Antibody variants against a PDZ domain of MAGI3

The target was a PDZ domain of Xenopus tropicalis membrane-associated guanylate kinase, WW and PDZ domain-containing protein 3 (MAGI3).

Target sequence: TIPLLKGPKGFGFAIADSPMGQKVKMILDSQWCPGLQKGDVIKEICHQNVQNLTHIQVVEVLKQFPVGAEVPLLILR

Starting antibody Fv, numbered sequentially along each chain: VH: QVQLQESGPGLVKPSQTLSLTCSFSGFPLSTPGMGIGWIRQPSGKGLEWLAHITWDDEKYYNPSLKSRLTISKDTSKNQVSLKITSVTAADTAVYFCARSEDWFLTFDSWGQGTLVTVSS VL: DIQMTQSTSSLSASVGDRVTITCRASQSSQAAVNWYQQKPGKAVKLLIYWDDLLHSGVPSRFSGSGSGTDYTLTISSLQQEDFATYFCQQGGYKSATFGQGTKLEIK

Every structure and every effect on binding described here came from computation, and none was measured in an experiment.

Round 1. We began with light-chain D51Q, in CDR-L2, where the aspartate formed a salt bridge with target K38. Taken on its own, the mutation was predicted to disfavor binding compared with the starting design, our first reference. The glutamine could not be placed reliably, but a neutral amide would presumably give up the charge pairing with that lysine.

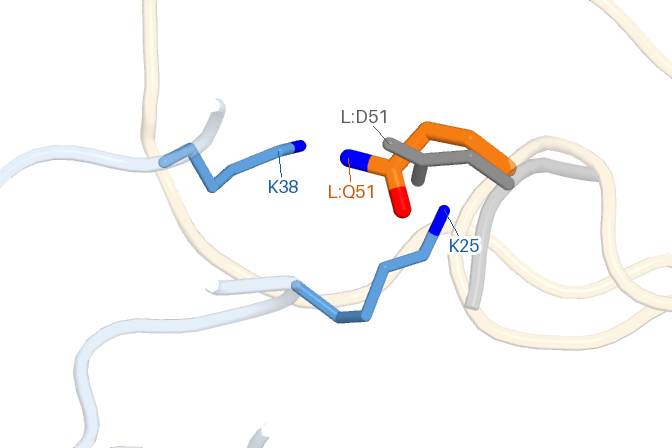
Light-chain D51Q is overlaid on the reference pose near target K25 and K38, with the old side chain gray, the new one orange and target residues blue. In every panel, a dashed line is a polar contact in that particular model; the text counts only contacts that most of the models share.

Round 2. Next came light-chain A32F, in CDR-L1, where the alanine rested against target M26. For this variant, we expected binding to be weaker than the reference's. The model gave no trustworthy arrangement to inspect, though a phenyl ring may simply have been too large for a space that held a methyl group.

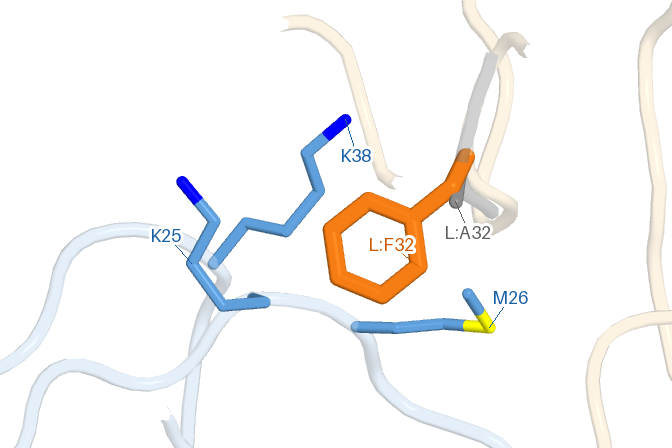
Light-chain A32F is overlaid on the reference pose beside target K25, M26 and K38.

Round 3. Over in CDR-H2, heavy-chain D56S replaced an aspartate that made a salt bridge to target K9. There was reason to expect that this made binding weaker, and the new contacts were uncertain. Heavy-chain E58 also paired with K9 in the reference, so the result suggested that one acid could not cover for the loss of the other.

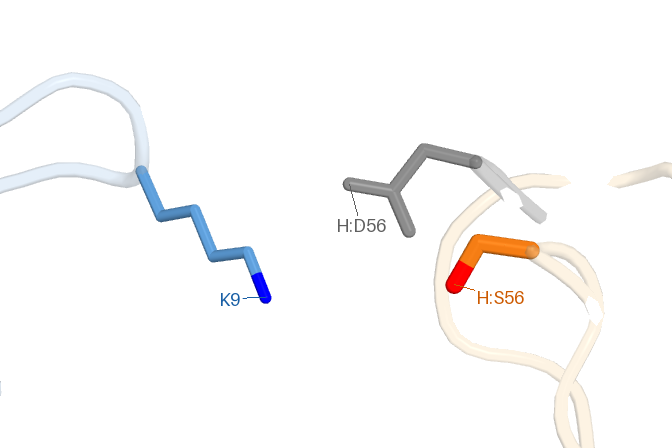
Heavy-chain D56S is shown with target K9.

Round 4. Light-chain S29W put a tryptophan in CDR-L1, in place of a serine that only grazed target K38. The variant was predicted to lose affinity for the target. No dependable pose emerged, and the serine's marginal contact did little to explain the loss.

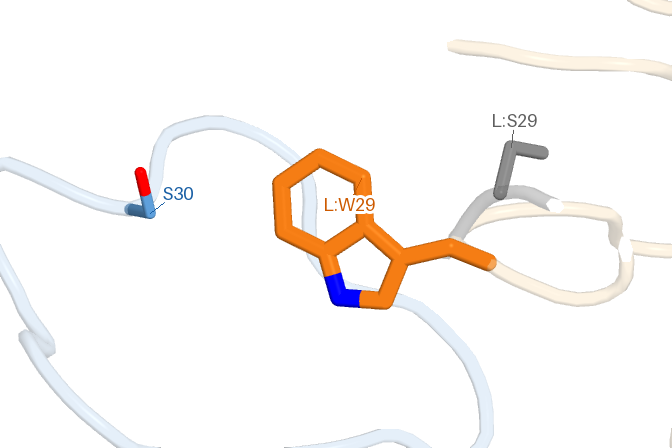
Light-chain S29W is shown with target S30.

Round 5. Light-chain S29Y, again built from the starting design, tried tyrosine at that same spot on the fringe of target K38. It was computed to be the weaker binder, and its placement was also uncertain. With two aromatics faring alike, one possibility was that bulk here disturbed the shape of CDR-L1.

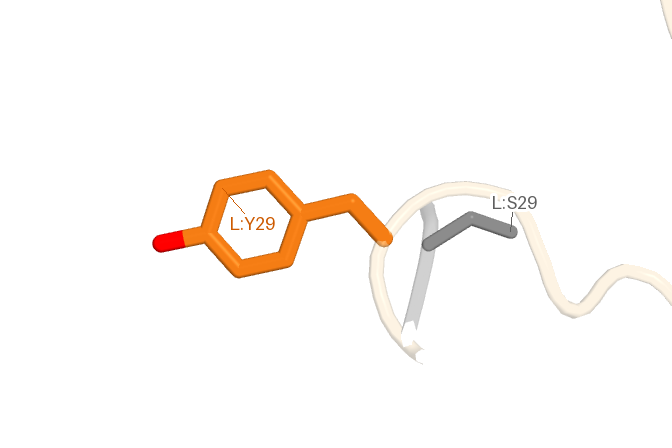
Light-chain S29Y is overlaid on the reference pose, with no target residue near enough to draw.

Round 6. Back in CDR-L2, light-chain D52P replaced the aspartate that formed a salt bridge with target K25. By itself, the mutation appeared in the calculation to disfavor binding, so the starting design remained the reference. We had no reliable view of the new contacts. Proline removes the charge and also constrains the backbone, and either could have been responsible.

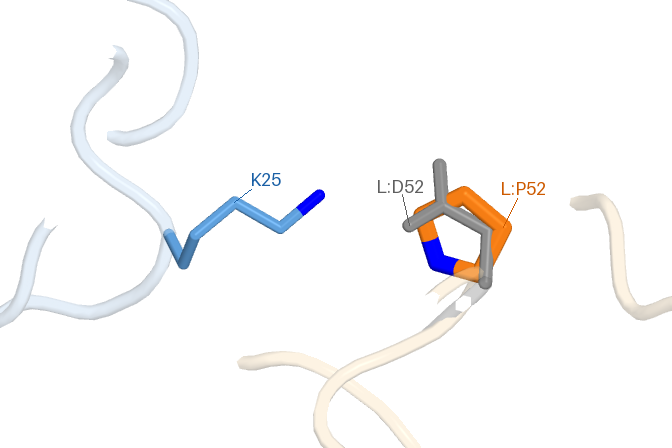
Light-chain D52P is overlaid on the reference pose next to target K25.

Round 7. Heavy-chain W103L took us to CDR-H3, where the tryptophan lay against target K9. For this variant, we expected stronger binding than the reference's, and it became the new reference. The leucine now packed against target L28. A smaller aliphatic side chain may have fitted more easily here while still offering a nonpolar surface.

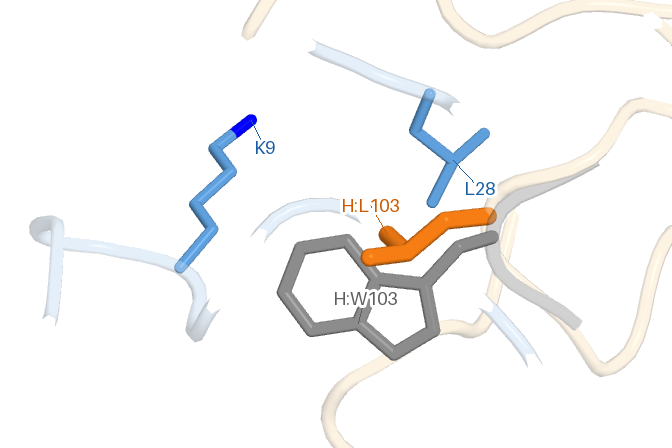
Heavy-chain W103L is shown with target K9 and L28.

Round 8. With that leucine in place, heavy-chain F104S changed the next residue, a phenylalanine touching target A14, M26 and L28. There was reason to expect that this made binding far stronger, and the mutation was carried forward. The serine kept only the contact with M26. You might have thought an aromatic ring ideal for such a nonpolar patch, and the lost contacts alone did not explain the gain. Perhaps the ring had crowded the surface and kept the surrounding loops from settling.

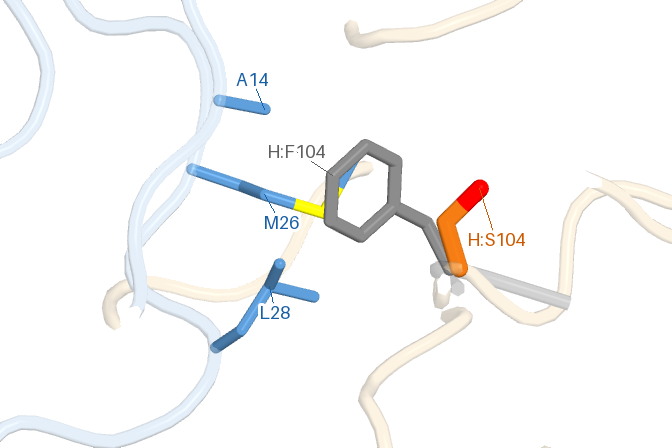
Heavy-chain F104S is shown with target A14, M26 and L28.

Round 9. Heavy-chain T54Y, in CDR-H2, replaced a threonine that had no consistent contact with the target. The variant was predicted to gain affinity, and the reference became heavy-chain T54Y+W103L+F104S. The tyrosine made no lasting contact either, and heavy-chain L103 lost its packing against target L28, so the contacts left the gain unexplained. An indirect effect was possible, since its neighbors, heavy-chain W55 and D56, both engaged target K9.

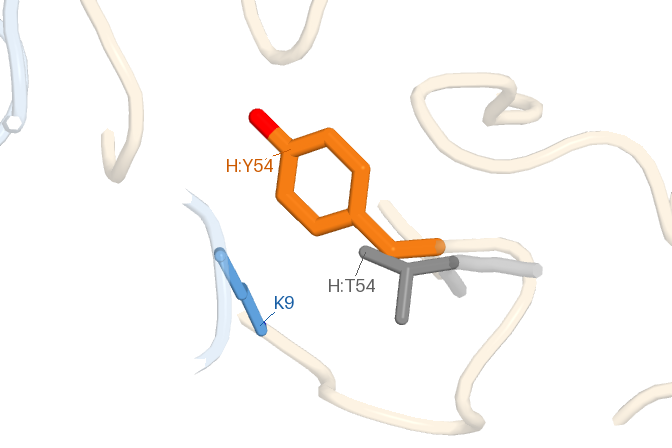
Heavy-chain T54Y is shown with target K9.

Round 10. Light-chain Q30L was built from that triple mutant. In CDR-L1, the glutamine shared a backbone-to-backbone hydrogen bond with target I27, packed against I27 and Q37, and hydrogen-bonded to the backbone of K38. The variant was modelled as the weaker binder and was set aside. Leucine preserved both interactions with I27 but lost those with Q37 and K38. The likely lesson was that glutamine's polar tip did work that a hydrocarbon could not.

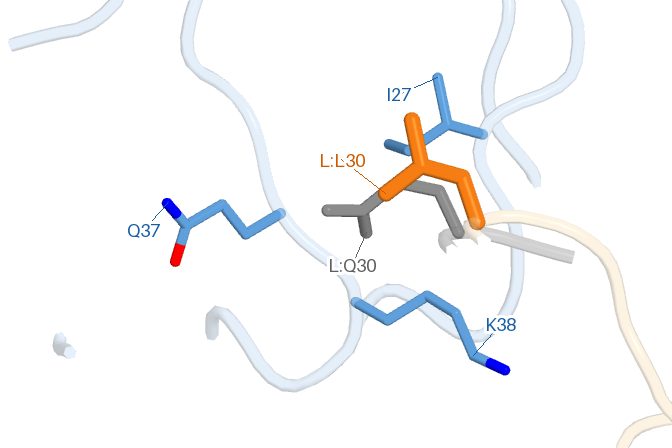
Light-chain Q30L is shown with target I27, Q37 and K38.

Round 11. Light-chain D51E lengthened, by one methylene, the acid that paired with target K38. Taken alone, it was predicted to disfavor binding. The glutamate still formed the salt bridge, but light-chain Y71, in the framework, lost its hydrogen bond to the same lysine. Together with D51Q, this suggested that the position needed both the charge and the short reach of aspartate, which may have held K38 where its other partners could meet it.

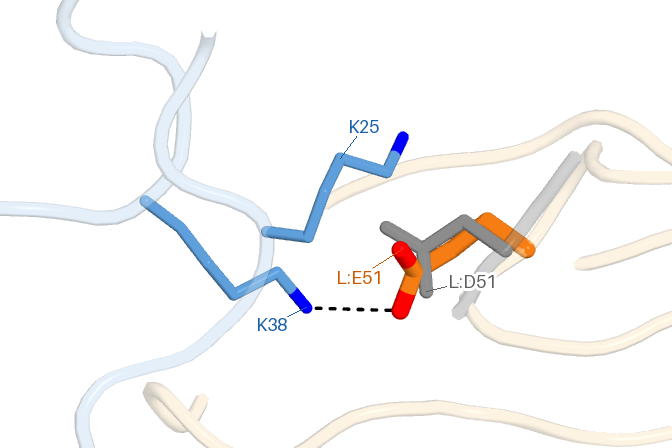
Light-chain D51E is shown with target K25 and K38.

Round 12. In CDR-L3, light-chain Y93V replaced a tyrosine that hydrogen-bonded to target K9 and leaned on target L28. Here we expected binding on par with the reference, which therefore stayed as it was. Valine kept the L28 contact without the hydrogen bond, and light-chain W50 no longer packed against target M26. Apparently those two interactions were dispensable in this setting, or something else offset their loss.

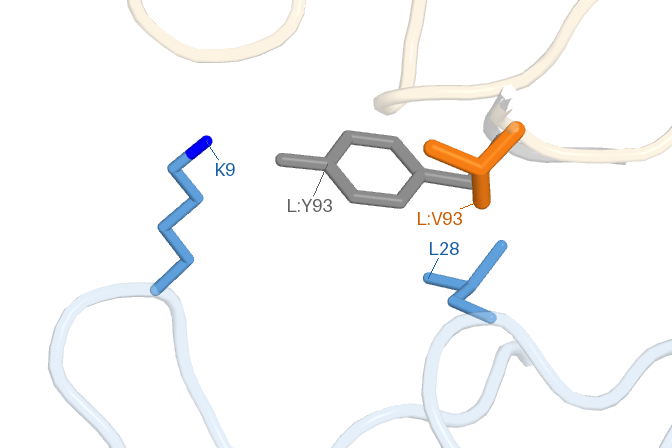
Light-chain Y93V is shown with target K9 and L28.

Round 13. Light-chain S29Y came up again, now on the reference with three heavy-chain mutations, where the serine still just brushed target K38. There was reason to expect that it made binding weaker. This time the tyrosine could be placed, and it too only skimmed K38. The contacts offered no explanation, but the penalty had now appeared in two backgrounds.

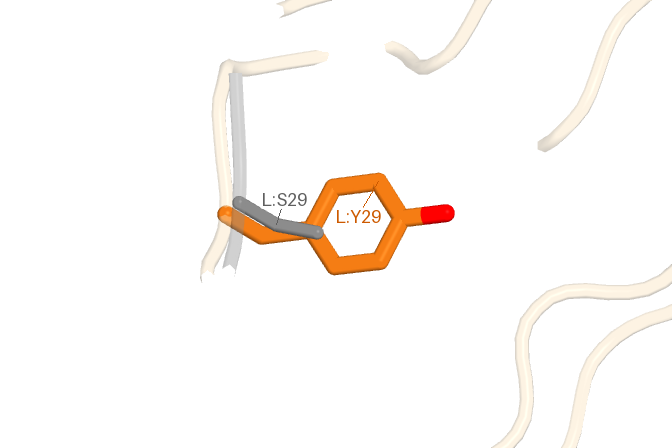
Light-chain S29Y is shown with no target residue close enough to include.

Round 14. Light-chain A32Q put a longer, polar side chain in place of the alanine lying against target M26. The variant was predicted to suffer a large loss of affinity, and its pose could not be established. Since both an aromatic ring and a flexible amide had fared poorly here, lack of room was the simplest inference.

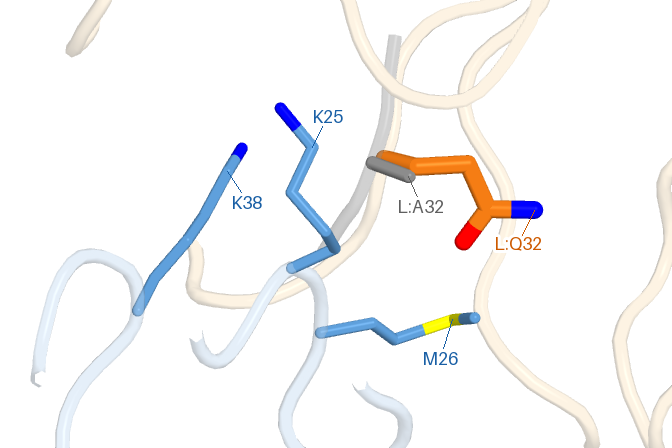
Light-chain A32Q is shown with target K25, M26 and K38.

Round 15. Light-chain G92F was built from the same reference, at a CDR-L3 glycine in faint contact with target M26 and L28. It was computed to be the weaker binder. The phenylalanine made only glancing contacts with target M26, I27 and L28, while light-chain Y93 lost its hydrogen bond to target K9. Because Y93V had shed that bond at no evident cost, a change in the loop's shape seemed a likelier cause than the missing bond alone.

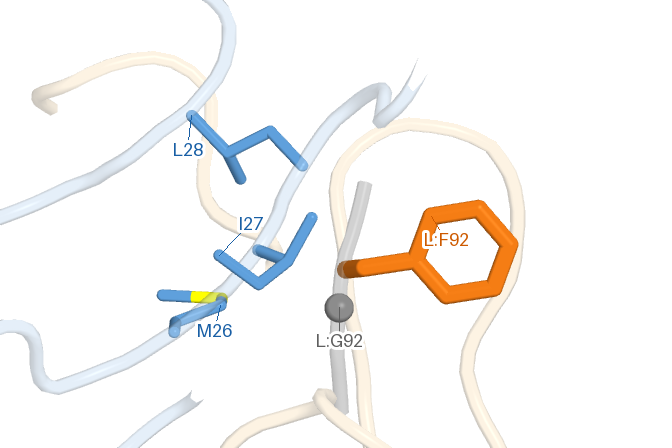
Light-chain G92F is shown with target M26, I27 and L28.

Round 16. Light-chain A31L enlarged a CDR-L1 alanine whose backbone hydrogen-bonded to target K38. On its own, the mutation appeared binding-neutral in the model, and it was not carried forward. Leucine made the same hydrogen bond, probably because a main-chain interaction asks little of the side chain as long as there is room for it.

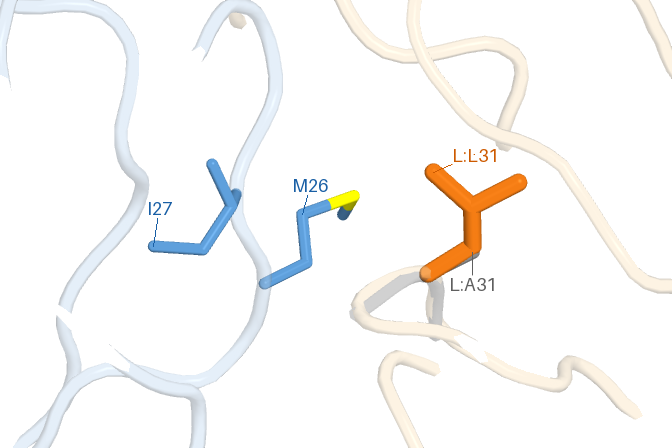
Light-chain A31L is shown with target M26 and I27.

The best design of the series was thus heavy-chain T54Y+W103L+F104S, with the light chain unchanged. It was predicted to bind far more strongly than the starting design, and its interface was modelled with confidence.

Its sequence was: VH: QVQLQESGPGLVKPSQTLSLTCSFSGFPLSTPGMGIGWIRQPSGKGLEWLAHIYWDDEKYYNPSLKSRLTISKDTSKNQVSLKITSVTAADTAVYFCARSEDLSLTFDSWGQGTLVTVSS VL: DIQMTQSTSSLSASVGDRVTITCRASQSSQAAVNWYQQKPGKAVKLLIYWDDLLHSGVPSRFSGSGSGTDYTLTISSLQQEDFATYFCQQGGYKSATFGQGTKLEIK

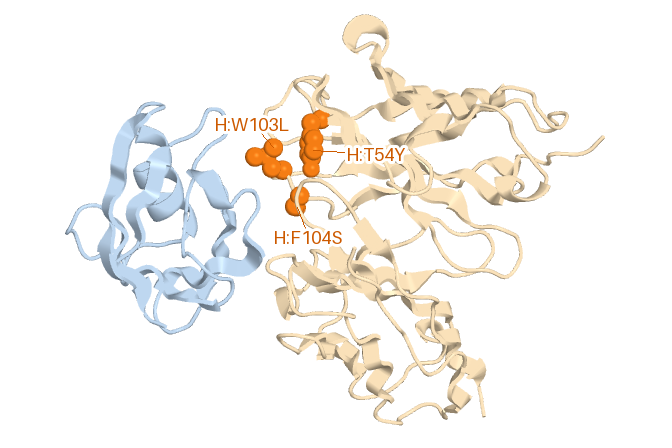
The final complex is shown with the target pale blue, the antibody pale orange and the side chains that differ from the start as orange spheres.

So what did this target want from a binder? First, the predictions favored acidic partners for three of its lysines. Target K9 paired with heavy-chain D56 and E58, with heavy-chain W55 and, in the final model, L103 packed against it. Target K25 paired with light-chain D52, supported by light-chain W50 and L53. Target K38 paired with light-chain D51, where aspartate was preferred even to glutamate, and made hydrogen bonds with light-chain Y71 and the backbone of light-chain A31. Nearby, glutamine was favored over leucine at light-chain position 30, where it reached target I27, Q37 and K38.

Second, the predictions favored modest side chains around target M26 and L28: serine at heavy-chain 104, which brought the largest gain, leucine at heavy-chain 103, alanine at light-chain 32 and glycine at light-chain 92. Tyrosine was preferred at heavy-chain 54 for no clear reason, while leucine at light-chain 31 and valine at light-chain 93 were tolerated. The changes to avoid, according to these predictions, were removing the acids that met the lysines, putting aromatics at light-chain 29, and adding bulk at light-chain 32 or 92.